# A nanobody on the strand and helix surface of an anti-sigma factor antagonist

The surface covered by the binder joined an N-terminal strand, a neighbouring helix rich in acidic residues, and a small patch on another helix. The target was a bacterial anti-sigma factor antagonist, and the binder was a 120-residue nanobody.

Target sequence: MPNYEANYEKIEEDIIKINLKGFLDAHTASDFEDLLTKLIDDGNIKFLVDLNELDYISSTGLGVFMGYIEQIRDKGGDIKFVNVPKNIYKIFSVLGFSTIYEIYDKKDKAVKNF

Starting binder: QVQLQESGGGSVQAGGSLRLSCVASGSISSINMTDWYRQAPGKQRELVAGITSRGFLLYGDFVKGRFTISRDNAKNTVYLQMDSLKPEDTAVYYCAANSFSGRRRLAEYWGHGTQVTVSS

Computed backbone of the complex, before any changes:
């Protein structure tokens, strides 16, 4: 089975940038949920998700973000996106993600708006 | 319920390599994710790498491809291969294991740590 990978980076001491690589779908969604749960339980509430290296996302994969957004915003945090490839942005637009989440072209702008 | 034992630490010169091992025993079927953390003197503990039961990998960006996490299910062991070591990698390295249900962590287990010292 192929490995799925993410990198993380702490920005401004309170923002976690997550770089997703490969596929976020029905086969990997629970693993990403476990990662987010751990990071939230460790006290993080500000997440910048970089999709530059994400090859594919399914509706199940999108559902991971929908499952956490209310909890995170209730704590005063947010989930924002950066470097969303055009094919994925089309999926985001069709499903209304652009009305729920802030999506940025550049990391620095997203960081400023936390 | 779960015991974790780290090994493989030691002293090396910069540019060297070490392989850390974390052996799990007890109720290990409940573990969803195993991580390596490190803590240098006077610094906060930081997440280095993690691996889920299904093989999802997480790395801190400061690793920059120098470390590789892996698992041998037959030995109930998670490894951290550390290459191109730098003096700033000097720390106590801890293995941690987590179990989850839904969007909740049910349990968290920690090993006792293993010292890694990198001299210039």
């Amino acid at each position: 089975m192929p490995n799925y990978e993410a990198n993380y980076e702490k920005i401004e001491e309170d923002i976690i940038k997550i770089n997703l690589k490969g596929f976020l779908d029905a086969h990997t969604a629970s693993d990403f949920e476990d990662l987010l749960t751990k990071l939230i339980d460790d006290g993080n509430i500000k997440f910048l998700v970089d999709l530059n290296e994400l090859d594919y996302i399914s509706s199940t994969g999108l559902g991971v973000f929908m499952g956490y957004i209310e909890q995170i915003r209730d704590k005063g945090g947010d989930i924002k996106f950066v470097n969303v490839p055009k094919n994925i942005y089309k999926i985001f637009s069709v499903l209304g993600f652009s009305t729920i989440y802030e999506i940025y072209d550049k990391k620095d702008k997203a960081v400023k708006n936390f | 319920q779960v015991q974790l034992q780290e090994s493989g630490g030691g002293s090396v010169q910069a540019g060297g390599s070490l392989r850390l091992s974390c052996v799990a025993s007890g109720s290990i079927s409940s573990i969803n994710m195993t991580d390596w953390y490190r803590q240098a003197p006077g610094k906060q503990r930081e997440l280095v790498a993690g691996i889920t039961s299904r093989g999802f990998l997480l790395y801190g960006d400061f690793v920059k491809g120098r470390f590789t996490i892996s698992r041998d299910n037959a030995k109930n062991t998670v490894y951290l291969q550390m290459d191109s070591l730098k003096p700033e990698d000097t720390a106590v390295y801890y293995c941690a294991a987590n179990s989850f249900s839904g969007r909740r962590r049910l349990a968290e287990y920690w090993g006792h740590g293993t010292q890694v010292t990198v001299s210039s």

Numbering runs sequentially along each chain and follows no antibody scheme. All structures and outcomes were computed, with no binding measured.

## The helical face

Trial 1 introduced T52R/R54V in CDR2. Binder T52 had hydrogen-bonded to target D31, while R54 formed a salt bridge with D31 and bonded to the H27 backbone. The predicted binding outlook was strongly negative. No reliable complex emerged, perhaps because arginine was too bulky for the threonine's place and valine could not bond to D31. The starting design stayed.

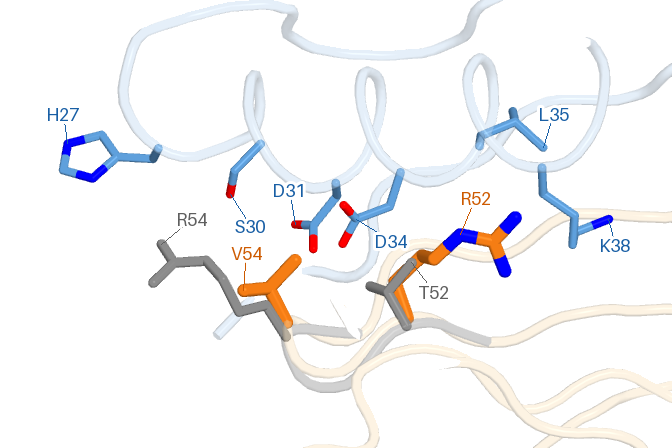
T52R/R54V overlaid on the earlier pose near target H27 and D31, with old side chains gray, new ones orange and target residues blue. Throughout, dashed lines are the polar contacts of just the one model drawn; some don't hold up in repeat predictions, and the text doesn't count them.

Trial 2 tested G55E/F100Y. Binder G55 had grazed target Y4, and F100 in CDR3 lay against D34, T37 and K38. With these mutations, binding was predicted to weaken. Y100 kept the same partners and E55 only brushed target N3 and Y4, while binder R105 lost its salt bridge to target D42. Extra negative charge may have suited this acidic surface poorly. The pair was dropped.

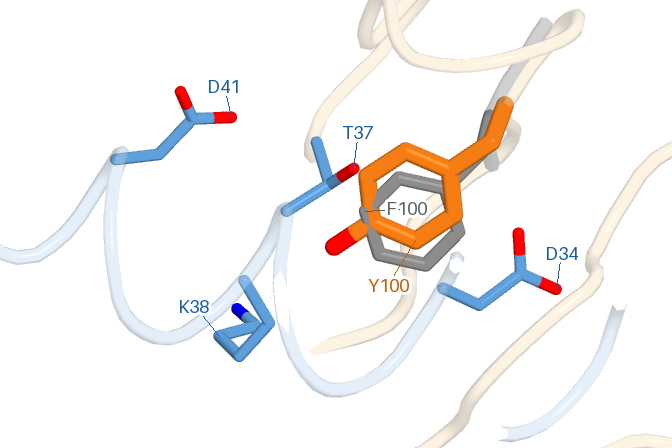
F100Y beside target D34, T37 and K38.

Trial 3 made L57K/R103Q. Binder L57 had paired through its backbone with target Y4 and A6; R103 formed a salt bridge with E33 and rested on G67 and Y68. The computed binding call was a gain. K57 kept only the A6 pairing, while Q103 stayed on Y68 and hydrogen-bonded to Q71 and the G67 backbone. Binder Y37 also gained a bond to target K38. The new bonds may have helped, though neither mutation was isolated. Both were carried forward.

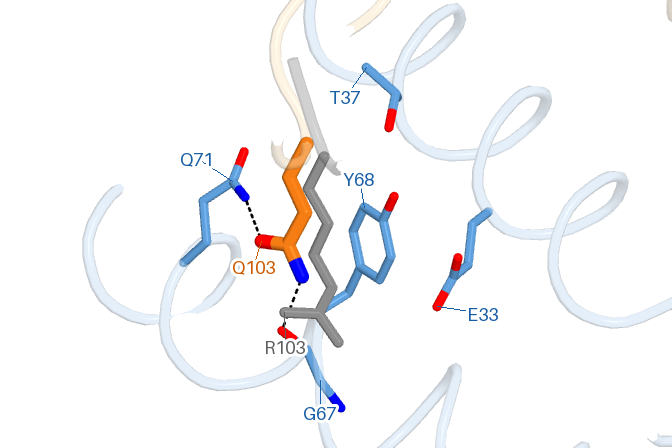
R103Q among target E33, G67, Y68 and Q71.

Trial 4 introduced R104G/R105L. Binder R104 had only skimmed target T37 and D41, whereas R105 lay against D41 and formed a salt bridge with D42. Modelled binding fell far below the best design so far, with no dependable pose. Removing two positive charges beside these aspartates probably cost attraction, and glycine may have loosened the loop. Neither was kept.

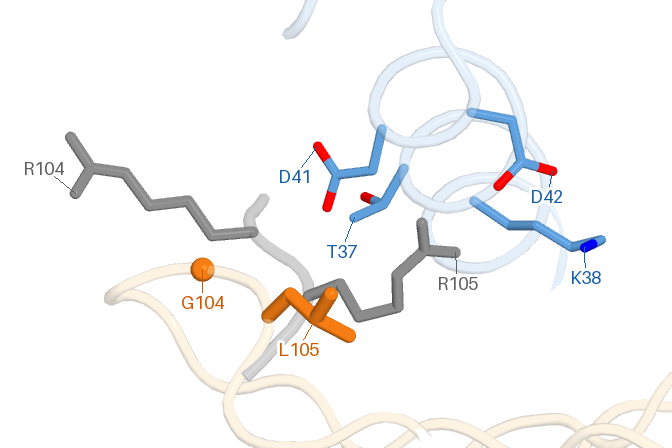
R104G/R105L overlaid on the earlier pose near target T37, D41 and D42.

## The strand and the adjoining helix

Trial 5 tested G55A/F56L. Binder G55 sat at the fringe of target Y4, while F56 spanned Y4, E5, A6, D31 and L35. The predicted outlook for binding was negative. A55 made no lasting contact, and L56 no longer reached A6. Leucine may have filled the space between strand and helix less well than a ring, or alanine may have strained the turn. Both were discarded.

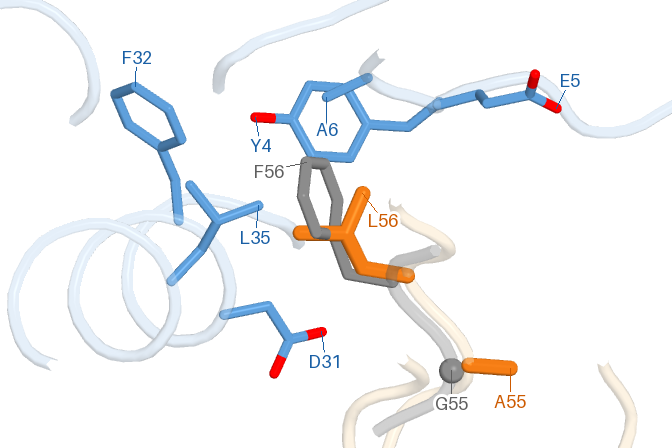
G55A/F56L near target Y4, A6, D31 and L35.

Trial 6 made R54S/L58F. Binder R54 had engaged target H27 and D31, and L58 nestled against A6, N7, Y8 and L35. With this pair, binding was expected to stay about the same. S54 hydrogen-bonded to D31, and F58 retained A6 and L35. A small polar group apparently could stand in for the salt bridge, at least in this combination. The best design so far was unchanged.

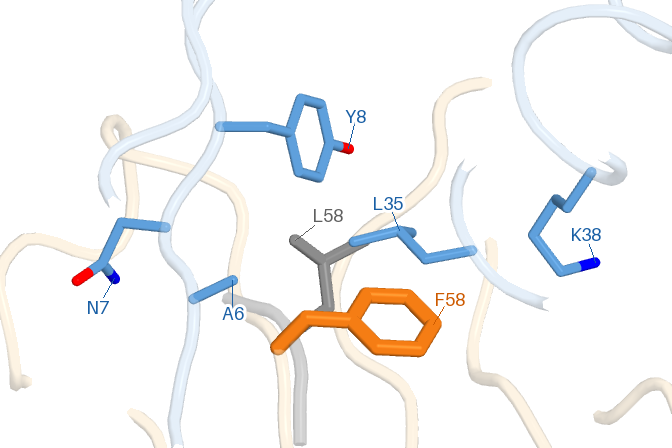
L58F near target A6, Y8 and L35.

Trial 7 introduced Y59W/R104Y. Binder Y59 had leaned on target E5 and paired by backbone with A6 and Y8; R104 lightly touched T37 and D41. The computed call was a large loss of binding. W59 kept the pairing but lay against N7, and Y104 only grazed T37. The pose shifted, separating binder Y37 and L47 from target K38. Either the larger ring or the lost charge could have been responsible, and the pair was set aside.

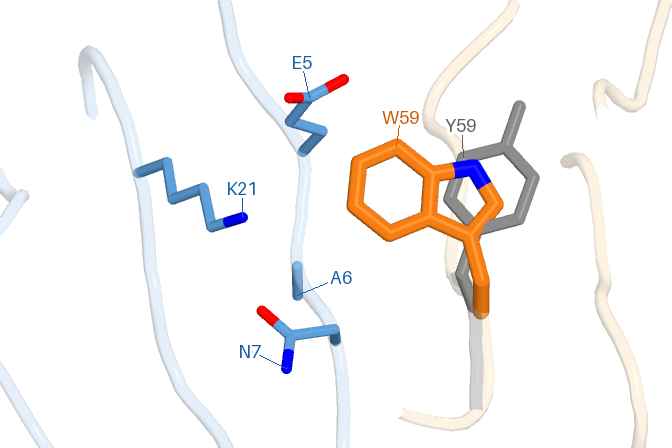
Y59W beside target E5, A6 and N7.

## The aspartates and the middle of the helix

Trial 8 tested T52E/R105A. Binder T52 had bonded to target D31, and R105 engaged D41 and D42. Against the best design so far, predicted binding suffered a large loss, and no convincing complex formed. Glutamate would probably repel D31, while alanine could not replace the salt bridge to D42. Neither went forward.

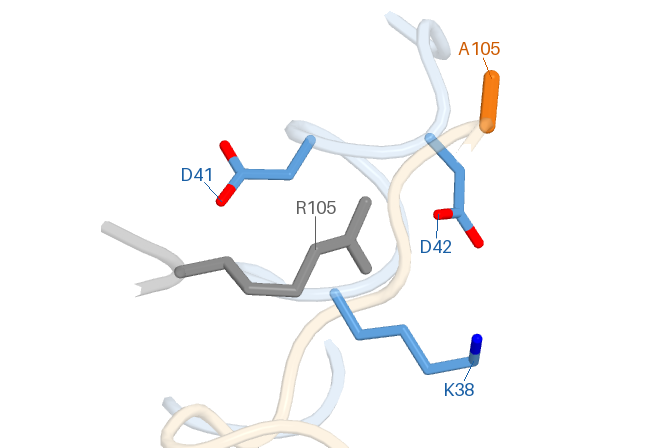
R105A overlaid on the earlier pose near target K38, D41 and D42.

Trial 9 made F100Q/R104Y. Binder F100 had covered target D34, T37 and K38, with R104 at the edge of T37 and D41. The modelled binding outlook was strongly negative, and the binder's placement became uncertain. Glutamine offered no ring to lie across the helix. The recurrence of R104Y also hinted that this arginine mattered despite its light contact. Both were dropped.

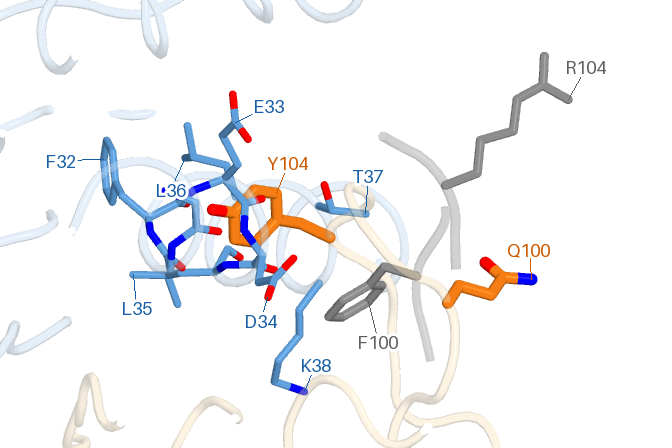
F100Q/R104Y overlaid on the earlier pose near target D34, T37 and K38.

Trial 10 introduced L58A/F100Y. Binder L58 had contacted target A6, N7, Y8 and L35, and F100 rested on D34, T37 and K38. With these mutations, binding was predicted to weaken sharply. A58 reached only Y8 and L35. Y100 added a hydrogen bond to K38, but binder R105 lost its salt bridge to target D42, as in the earlier F100Y variant. Alanine probably left a gap, and tyrosine may have disturbed CDR3. The pair was discarded.

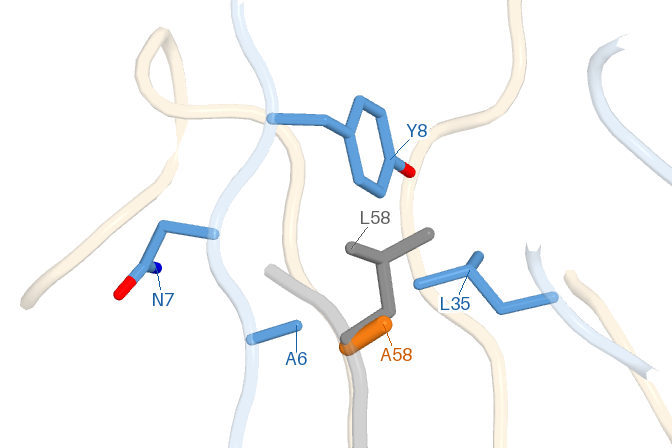
L58A near target A6, N7, Y8 and L35.

## The outer helix patch and the CDR2 contacts

Trial 11 tested Q103K/L106I. Binder Q103 had rested on target Y68 and bonded to Q71 and the G67 backbone; L106 had no persistent contact. The computed binding call was a gain. K103 lay against G67 and Y68 without those hydrogen bonds, and I106 remained off the interface. The contacts did not explain the improvement, though added positive charge or altered loop shape might have contributed. Both mutations joined the best design so far.

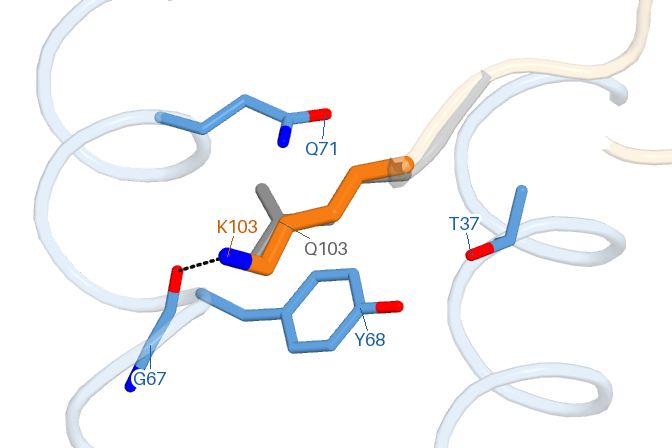
Q103K beside target G67, Y68 and Q71.

Trial 12 made F56Y/Y59F. Binder F56 had bridged target Y4, E5 and A6 to D31 and L35, while Y59 touched E5 and paired with A6 and Y8. Predicted binding was about level with the best design so far. Y56 lost A6, and F59 kept its predecessor's contacts. Since L56 had also lost A6, ring shape seemed more important than that one contact. The pair was not adopted.

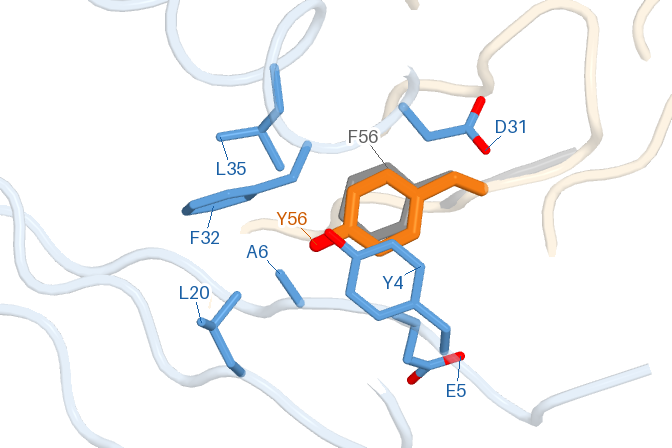
F56Y among target Y4, A6, D31 and L35.

Trial 13 introduced T52S/F56Y. Binder T52 had both touched and hydrogen-bonded to target D31, with F56 nearby between strand and helix. The predicted outlook for binding was strongly negative, and no trustworthy pose resulted. Because F56Y had been tolerated alongside Y59F, suspicion fell on T52S. Threonine's methyl group may have supplied packing or held its hydroxyl in position. Neither was retained.

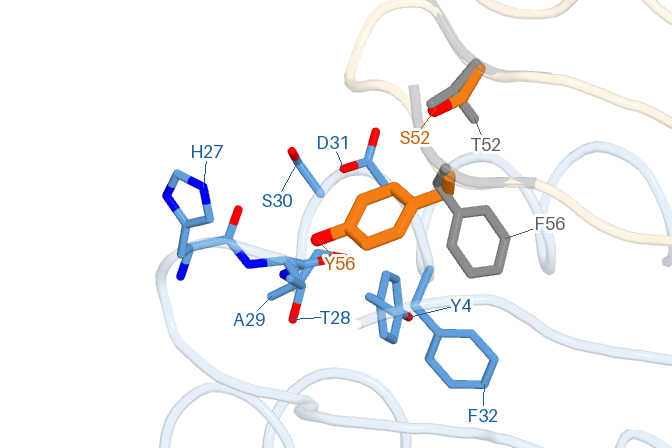
T52S/F56Y overlaid on the earlier pose near target Y4, H27 and D31.

## The helix lysine and the surrounding contacts

Trial 14 tested D35G/F56L. Binder D35 in CDR1 had formed a salt bridge with target K38, and F56 contacted Y4, E5, A6, D31 and L35. With this pair, binding was expected to weaken. G35 made no sustained contact, and L56 again missed A6. Binder E108 took up a salt bridge with target K38, apparently without making up for the lost aspartate and ring. Both mutations were dropped.

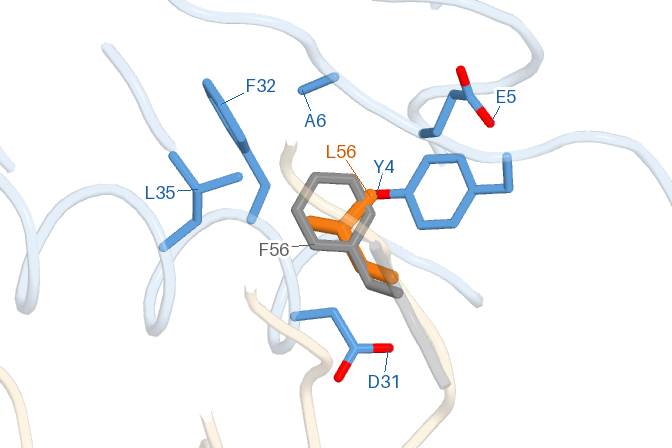
F56L near target Y4, A6, D31 and L35.

Trial 15 made K57H/K103D. Binder K57 had paired by backbone with target A6, and K103 lay against G67 and Y68. The computed call was a large loss of binding, with no reliable complex. Aspartate at 103 was probably repelled by the acidic surface around target E33, although histidine's share remained unknown. The pair was set aside.

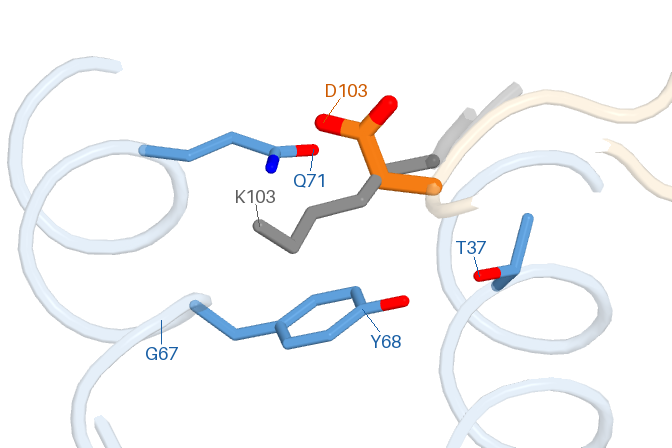
K103D overlaid on the earlier pose near target G67, Y68 and Q71.

Trial 16 introduced F100L/K103N. Binder F100 had covered target D34, T37 and K38, and K103 reached G67 and Y68. Modelled binding dropped far below the best design so far. L100 touched only D34, while N103 lay against and hydrogen-bonded to Y68 but lost G67. The smaller side chains probably covered too little of the two helices. Neither was kept.

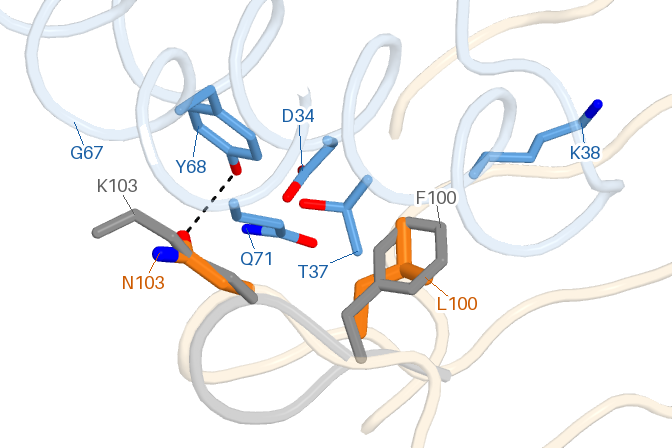
F100L/K103N near target D34, T37, K38, G67 and Y68.

## What the target wants from a binder

The best design overall came from trial 11. It carried L57K/R103K/L106I relative to the start and was predicted to bind better, with a confidently modelled interface.

Final binder: QVQLQESGGGSVQAGGSLRLSCVASGSISSINMTDWYRQAPGKQRELVAGITSRGFKLYGDFVKGRFTISRDNAKNTVYLQMDSLKPEDTAVYYCAANSFSGKRRIAEYWGHGTQVTVSS

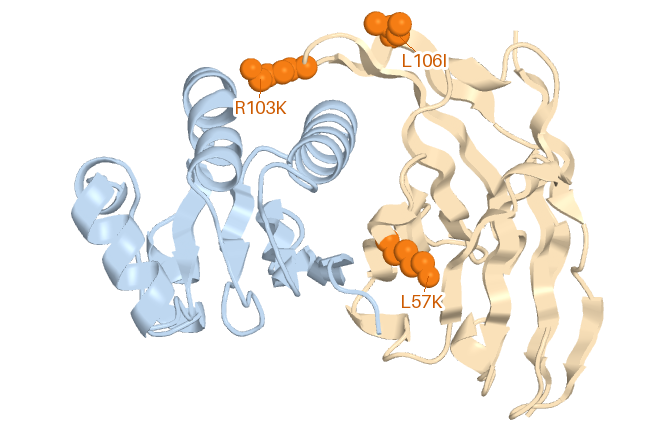
The final complex, with the target pale blue, the binder pale orange and side chains that differ from the start as orange spheres.

The predictions favored a binder whose backbone at 57, 59 and 61 paired with target A6 and Y8. Beside that strand, they favored an aromatic ring at binder 56, a substantial hydrophobic side chain at 58, and tyrosine or phenylalanine at 59. Target D31 was best met by threonine at binder 52 and a hydrogen-bond donor at 54.

Further along the helix, the predictions favored binder D35 and Y37 facing target K38, phenylalanine at 100, and arginines at 104 and 105 near target D41 and D42. At binder 103, a long side chain reaching target G67 and Y68 did best, with lysine in the leading design.

Because mutations came in pairs, these preferences remained inferences. The predictions argued against replacing binder T52 or F100, shrinking 56 or 58, removing the CDR3 arginines at 104 and 105, or adding acidic side chains against this already acidic surface.